# Shaping a Minibinder Against a CesT Family Chaperone

The target was a Tir chaperone family protein, CesT, from Alphaproteobacteria; the sequence used may represent one domain of it.

Target sequence: MTVLTRSGSMLSRHDVNNALAAFAVRAGLEELALGPDNVTSAEFGDEGIVAICYDEAAGSLRLLSPVGQLDAFAPLSGQAAMLRAALGFNIENMCSLGLETDAGVFLLSLRIYTLDRFGDEIIDFARQSVGVANWLEEFDVEASSHAVVDPSAMQNDPATVVLKP

Starting minibinder, 64 residues: MIRKINPFPVDEEELKELKKYSIFRLAFLQFLYRLAKENGGEIDDEAYEKFMSFLSDLIKELKR

In silico complex, binder last:
């Protein structure tokens, strides 16, 4: 069979815990493993929080990160604008941006079906979540410019001596 | 730096670390703990309510 189906890409809890253990070593953590609820989470310095959720029935992982809040007391037009922006994001990206209504928190979500780039995907997702959070914050205050989160931006000043970190 | 987050803090040192979190992150922890209870984690109802109340109190303190 040459066509791979979702049912053919099932991750086991054991595979996920092995990948988490390998990531923990790489990241300098004592350990990282799924809890009884099939979730574990980590904080990435100033880059935010990522929850790693194992979906046993689907045999897949979901990465979750909080990226903003919807202010229920803000004018309805502003709330609608943020939800419209989230829809626009979802159309153009592999990640999904959604509102968790009980907490009023916008969540960035990504489903993962394989573990071959697991550690890199988590780090990339954490960085993307910071960028999305900055974008939502700037959108909420109607900012005309985007915050620059790339540390290499200082290297674009050719007339300036580049300072090494 | 990458740090593990314990979604089921049980001692006072772990609870003290939560006071350094933003409202944003505290709300996310409430979501994760609610998800854990709904997804069949064996969380005692009393422990759940105490932790959710603790997080709610921290959020209120940060909003003052």
């Amino acid at each position: 069979m040459t066509v791979l189906t979702r049912s053919g890409s099932m991750l086991s809890r054991h595979d996920v815990n092995n990948a988490l253990a390998a990531f923990a070593v790489r990241a300098g953590l004592e350990e990282l493993a799924l809890g009884p609820d099939n979730v574990t989470s980590a904080e990435f310095g100033d880059e935010g929080i990522v929850a790693i959720c194992y979906d046993e029935a689907a045999g897949s992982l979901r990465l979750l990160s909080p990226v903003g809040q919807l202010d229920a007391f803000a004018p309805l037009s502003g709330q609608a604008a943020m939800l419209r922006a989230a829809l626009g994001f979802n159309i153009e990206n592999m990640c999904s941006l959604g509102l968790e209504t009980d907490a009023g928190v916008f969540l960035l979500s990504l489903r993962i079906y394989t573990l071959d780039r697991f550690g890199d995907e988590i780090i990339d997702f954490a960085r993307q979540s910071v960028g999305v959070a900055n974008w939502l914050e700037e959108f909420d205050v109607e900012a005309s410019s985007h915050a620059v989160v790339d540390p290499s931006a200082m290297q674009n000043d050719p007339a300036t001596v580049v300072l090494k970190p | 730096m990458i740090r593990k987050i314990n979604p089921f803090p049980v001692d006072e040192e772990e609870l003290k670390e939560l006071k350094k979190y933003s409202i944003f992150r505290l709300a996310f922890l409430q979501f994760l703990y609610r998800l854990a209870k709904e997804n069949g984690g064996e969380i005692d109802d009393e422990a759940y309510e105490k932790f959710m109340s603790f997080l709610s109190d921290l959020i209120k303190e940060l909003k003052r």

The site lay mostly on the target's β-strands. Target residues S41 to G45 offered backbone hydrogen bonds, while I49, A51, L64, P66 and L107 formed a hydrophobic patch, with acidic D37, E43, E100 and D102 around it. The starting binder paired its N-terminal strand with the exposed backbone and laid its second helix across the patch.

Every structure and every verdict on binding here came from computation, not experiment. Each variant was made from, and compared with, the best design so far, called the template.

## The paired strand and the helix beside it

The first variant combined I5K, just past the binder's strand, with F28N in helix 2, and it scored below the starting design. Binder I5 had rested against target S41, A42, E43 and I49, and binder F28 had covered the hydrophobic patch. The variant could not be placed reliably on the target. Putting polar groups into nonpolar contacts was the likely cause, though the two swaps could not be judged separately.

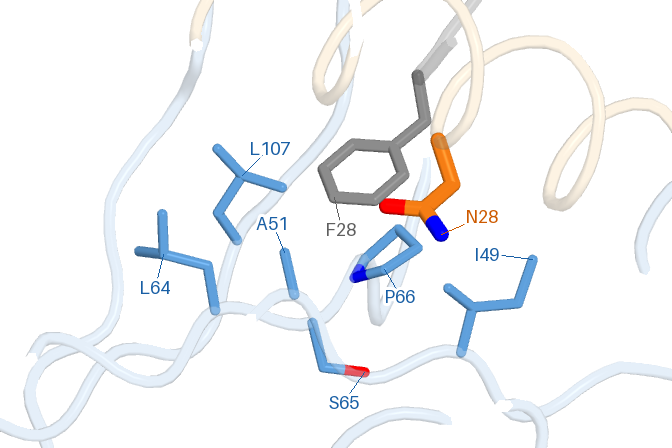
Binder swap F28N with target I49, A51, L64, P66 and L107, showing the old side chain in gray, the new in orange and target residues in blue. Throughout, dashed lines are the polar contacts of just the one model drawn; some don't hold up in repeat predictions, and the text doesn't count them.

F24T, early in helix 2, gave higher predicted affinity and became the template. The phenylalanine had stretched along target P66 to Q69, whereas threonine touched only P66 and G68. Elsewhere, binder I23 gained contact with target Q69, and binder L35 with target V39. The smaller residue may have let the helix settle more comfortably.

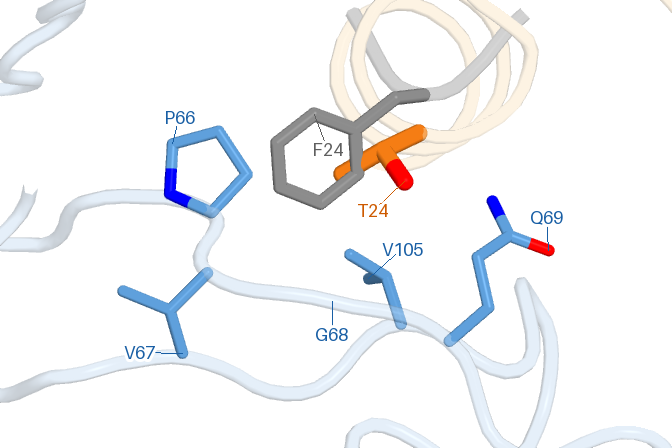
Binder swap F24T beside target P66, V67, G68 and Q69.

I5V left predicted affinity about the same, and the template kept isoleucine. Valine preserved the backbone hydrogen bond to target S41 and the contacts with S41, A42 and E43 but, being a carbon shorter, did not reach I49. That extra reach seemed to matter little.

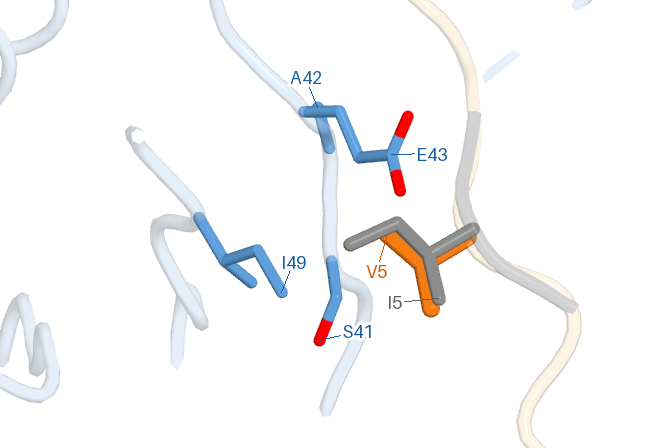
Binder swap I5V with target S41, A42, E43 and I49.

G40T, at the far end of helix 2, scored about level with the template and was not adopted. Glycine had only grazed target loop residues P36 and D37. Threonine made fuller contact with them, but binder L35 lost target V39, perhaps offsetting the gain.

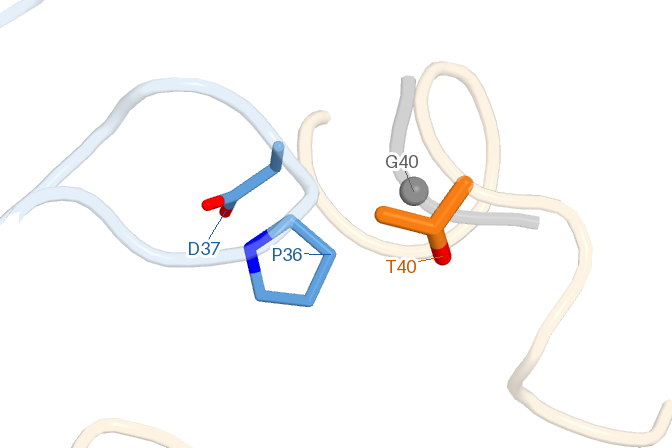
Binder swap G40T next to target P36 and D37.

## The helix face over the hydrophobic patch

With R25H, F28Y and A36L together in helix 2, the modelled interaction got much weaker. Binder R25 had formed a salt bridge with target E43 and leaned on I49, binder F28 had occupied the patch, and binder A36 had met target D37. No dependable binding arrangement emerged. Burying tyrosine's hydroxyl may have been costly, but so might removing the charge or enlarging the alanine.

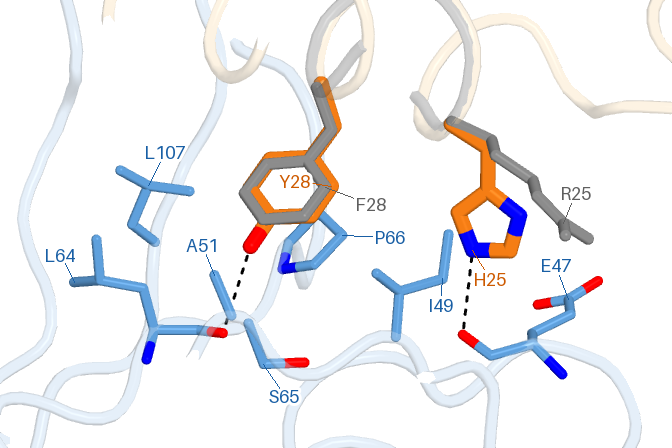
Binder swaps F28Y and R25H with target E47, I49, A51, L64, P66 and L107.

The combination of F28Y, L35E and E42N scored far below the template. Besides altering the ring on the patch, it put a charge where binder L35 had touched target V39 and changed a loop residue that had skimmed target P36. The binder's placement was again uncertain. The shared F28Y was a reasonable suspect in both results, although it was never tested alone.

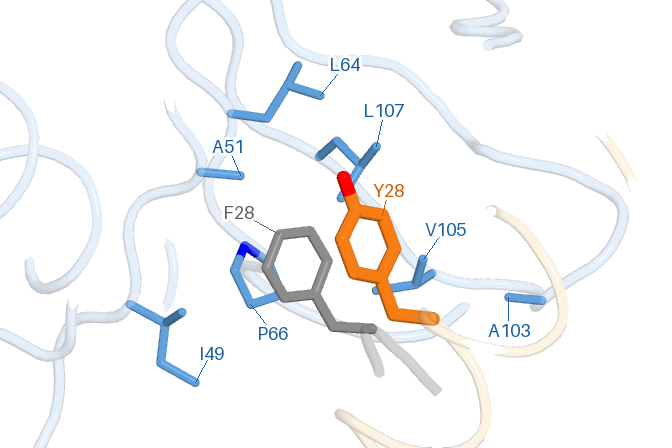
Binder swap F28Y, with the variant laid onto the earlier design's pose, among target I49, A51, L64, P66 and L107.

T24P made no appreciable difference to the score, so threonine stayed. Proline kept contact with target G68 but not P66; binder L32 gained target A51, while binder L35 lost target V39. Proline is often tolerated in a helix's first turn, where its missing amide hydrogen is little needed, which may explain the result.

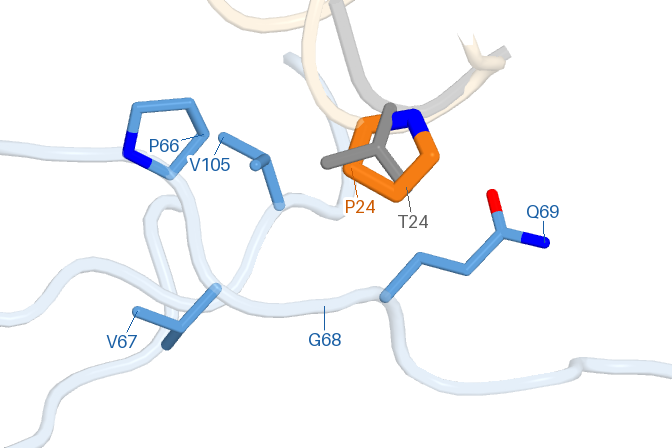
Binder swap T24P beside target P66, V67, G68 and Q69.

## Around target E43 and I49

R3A, in the binder's strand, left the modelled interaction essentially unchanged and was not carried forward. Alanine gave up the salt bridge and side-chain contact with target E43 but retained the backbone hydrogen bond to it. Exposed salt bridges compete with water, and this one appeared dispensable.

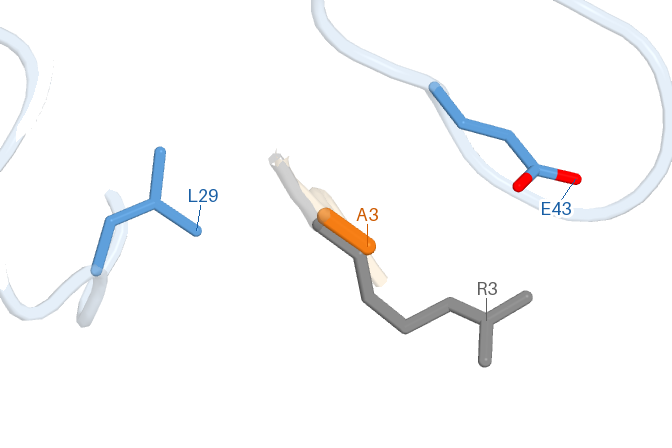
Binder swap R3A with target L29 and E43.

After R25Q in helix 2, predicted affinity was higher, and this variant became the template. Glutamine lost arginine's salt bridge to target E43 but stayed against I49. Binder K20 now paired with target E43, and binder Y21 and L29 closed in on target I49, although binder I23 and L35 lost their contacts. A neighbour had taken over the charge pairing, and better coverage of target I49 plausibly supplied the gain.

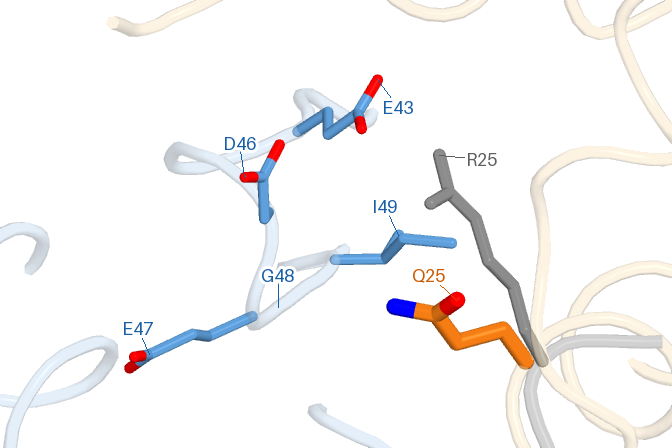
Binder swap R25Q near target E43, E47 and I49.

The helix 2 pair L29V and N39E was inferior by the score. Valine hardly reached target I49, which leucine had contacted well. Binder residue 39 still lay against target D37, but now set one negative charge beside another. Lost hydrophobic contact, repulsion or both could have been responsible.

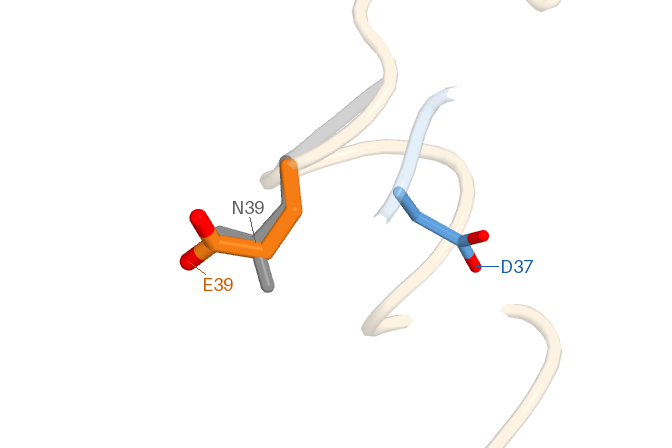
Binder swap N39E beside target D37.

M1S, K4A and L29F together made the modelled interaction stronger, and all three entered the template. At the N-terminus, serine kept methionine's backbone hydrogen bond to target G45. In the strand, alanine gave up lysine's salt bridge to target E31 and most of its contact with target L32, while binder I5 lost touch with target E43. Binder F29, like the leucine before it, rested on target I49. Its broader surface may have helped, but no swap could be credited individually.

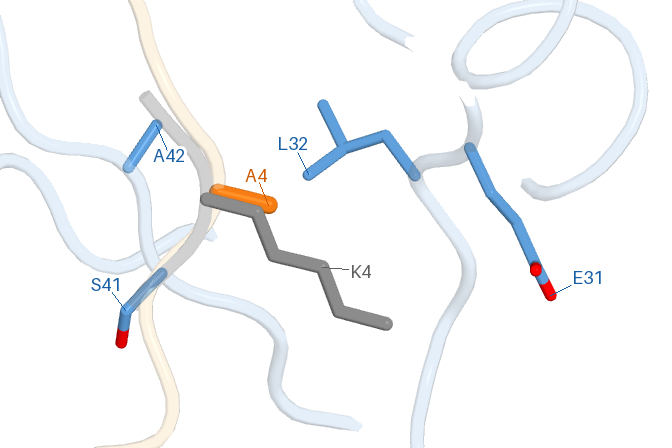
Binder swap K4A with target E31, L32, S41 and A42.

## The acidic rim and neighbouring nonpolar contacts

Predicted affinity was far lower with I2V, Y21A and R34I. In the binder's strand, I2 had nestled among target A27, L29 and F44. Binder loop residue Y21 had covered target I49, and R34 in helix 2 had formed salt bridges with target E100 and D102. The prediction settled on no trustworthy complex, perhaps because separate parts of the interface were weakened at once.

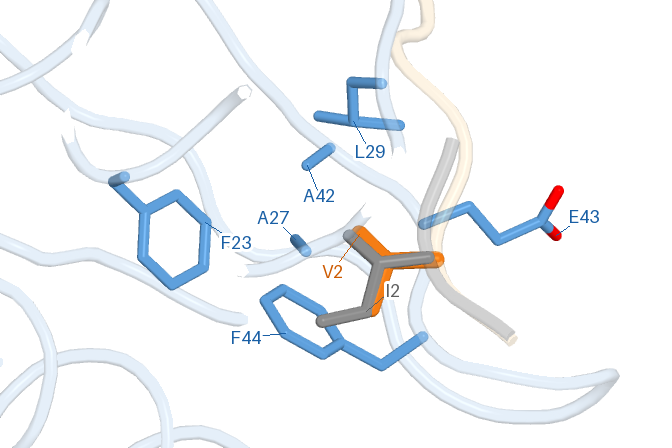
Binder swap I2V among target F23, A27, L29 and F44.

R34L alone scored below the template. Where arginine had reached target E100 and D102, leucine found no lasting contact, and binder F31 also lost target L64. This acidic rim seemed to reward a long, positive side chain, in contrast to the dispensable arginines near target E43.

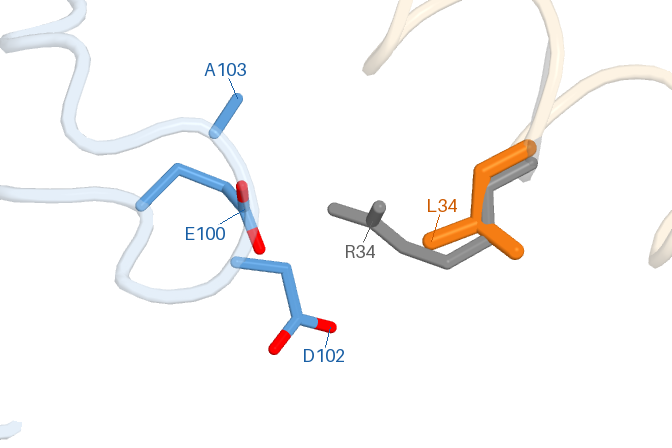
Binder swap R34L facing target E100, D102 and A103.

F31D, in the middle of helix 2, made the modelled interaction far weaker. The ring had lain against target L64, E100 and L107, while aspartate held no consistent contact. The binder shifted, and its I2, T24 and F28 lost target A27, G68 and I49, respectively. A short acid probably both left the leucines uncovered and repelled target E100.

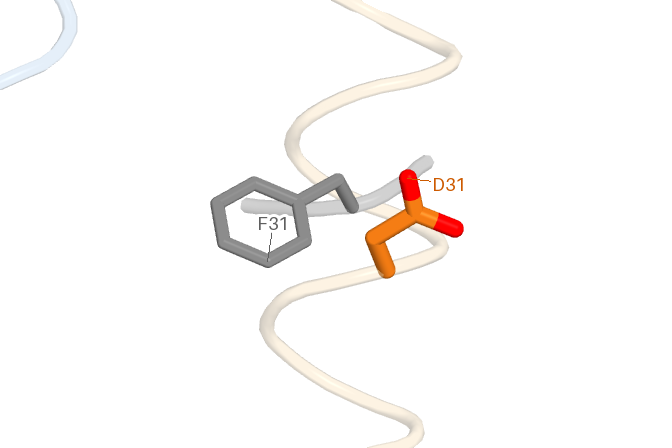
Binder swap F31D, with the old binder laid onto the new pose and no target residue near enough to be drawn.

The variant carrying R3G, L32M and L35P was greatly inferior by the score. Glycine kept the strand's hydrogen bond to target E43, and methionine added target V39 to leucine's contact with A51. Proline lost binder L35's faint contacts with target V39 and C53. Although binder I2, I5 and Y21 gained contacts, binder F31, R34 and A36 lost close contact with target L64, D102 and D37, respectively. These losses suggested that a proline well inside helix 2 had distorted it, though glycine might also have loosened the strand.

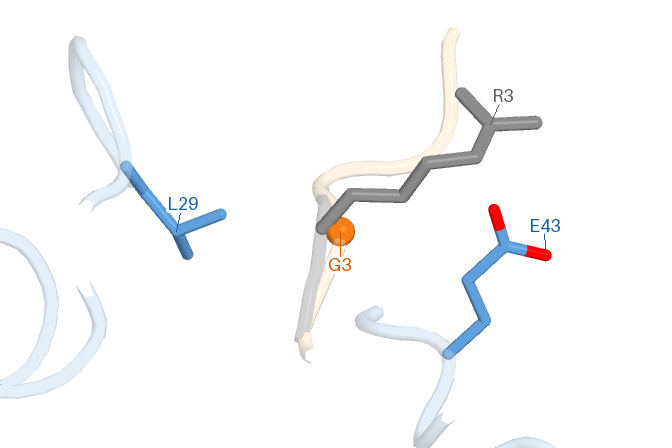
Binder swap R3G with target L29 and E43.

## The centre and far end of helix 2

F28N on its own scored far below the template. Phenylalanine had spanned target I49, A51, L64, S65, P66 and L107; with asparagine, no reliable bound position was found. This swap isolated what the earlier combinations could only suggest: a small polar group was a poor substitute for the ring, presumably because it could not bury the patch.

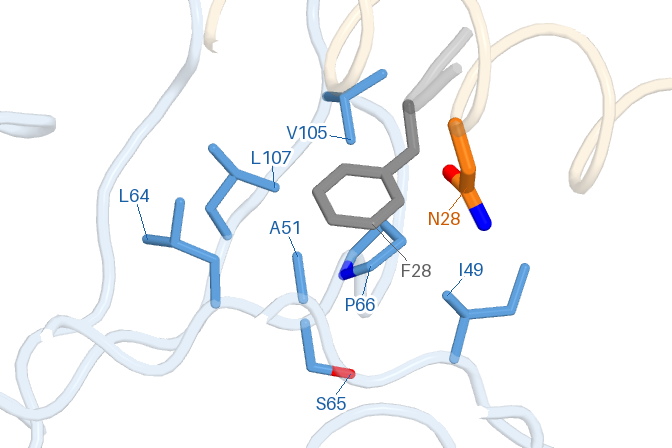
Binder swap F28N over target I49, A51, L64, S65, P66 and L107.

Combining G40T with F54Y, in helix 3, gave higher predicted affinity, and both swaps were kept. Threonine touched target D37, where glycine had made no stable contact. Neither aromatic residue at binder position 54 engaged the target consistently. Because G40T alone had been neutral in an earlier template, the contacts did not reveal whether the gain came from F54Y, the pairing or the changed background.

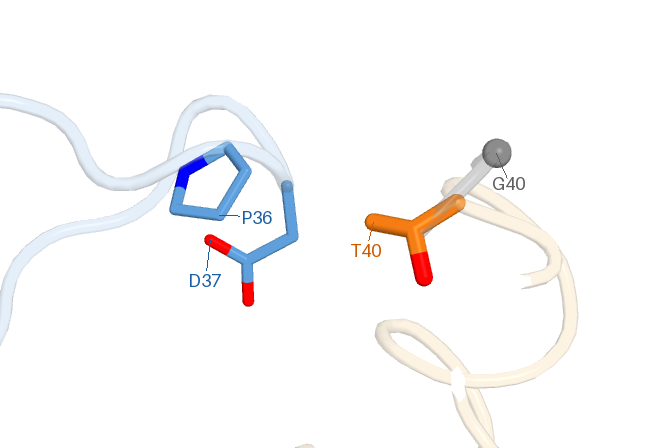
Binder swap G40T alongside target P36 and D37.

With F29Y in helix 2, the modelled interaction got much weaker, and phenylalanine stayed. Tyrosine only brushed target I49, on which phenylalanine had rested, and binder Q25 lost a hydrogen bond to the backbone of target E47. Renewed contacts from binder I5 and K20 to target E43 did not compensate. The added hydroxyl probably could not be accommodated without displacing the ring and disturbing its neighbour.

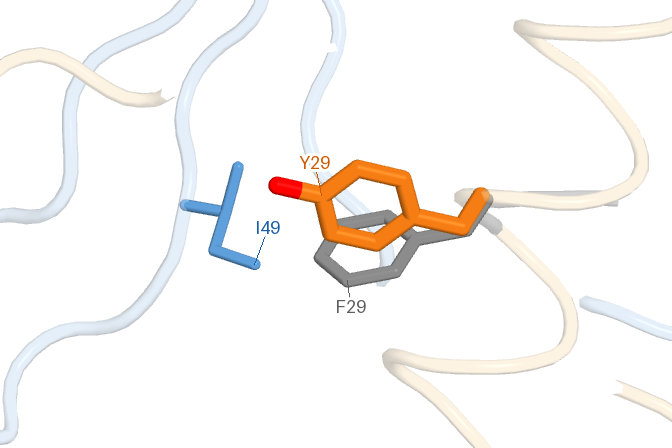
Binder swap F29Y beside target I49.

## The interface as a whole

The best design was the variant that added G40T and F54Y to the inherited M1S, K4A, F24T, R25Q and L29F. It scored far above the starting design, and its interface was predicted with confidence.

Final sequence: SIRAINPFPVDEEELKELKKYSITQLAFFQFLYRLAKENTGEIDDEAYEKFMSYLSDLIKELKR

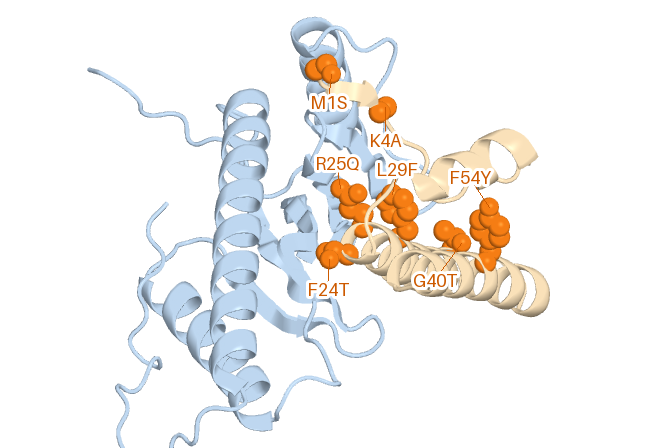
The whole final complex, with the target in pale blue, the binder in pale orange and side chains that differ from the start as orange spheres.

The predictions favored a binder that paired a strand with the target's backbone and covered the hydrophobic patch with a helix. Binder positions 1, 3 and 5 supplied the backbone hydrogen bonds and accepted some side-chain changes, while I2 and I5 added nonpolar contact. The clearest side-chain preferences were for phenylalanine at binder positions 28 and 31, over the patch, and at 29, against target I49. Around that core, the predictions favored a compact residue at binder position 24, glutamine over arginine at 25, and arginine at 34 facing target E100 and D102.

They argued against small polar or acidic residues in place of the central rings, and against tyrosine at binder position 29. On the less certain evidence of combined swaps, they also discouraged tyrosine at 28, proline well inside helix 2, and an acid beside target D37.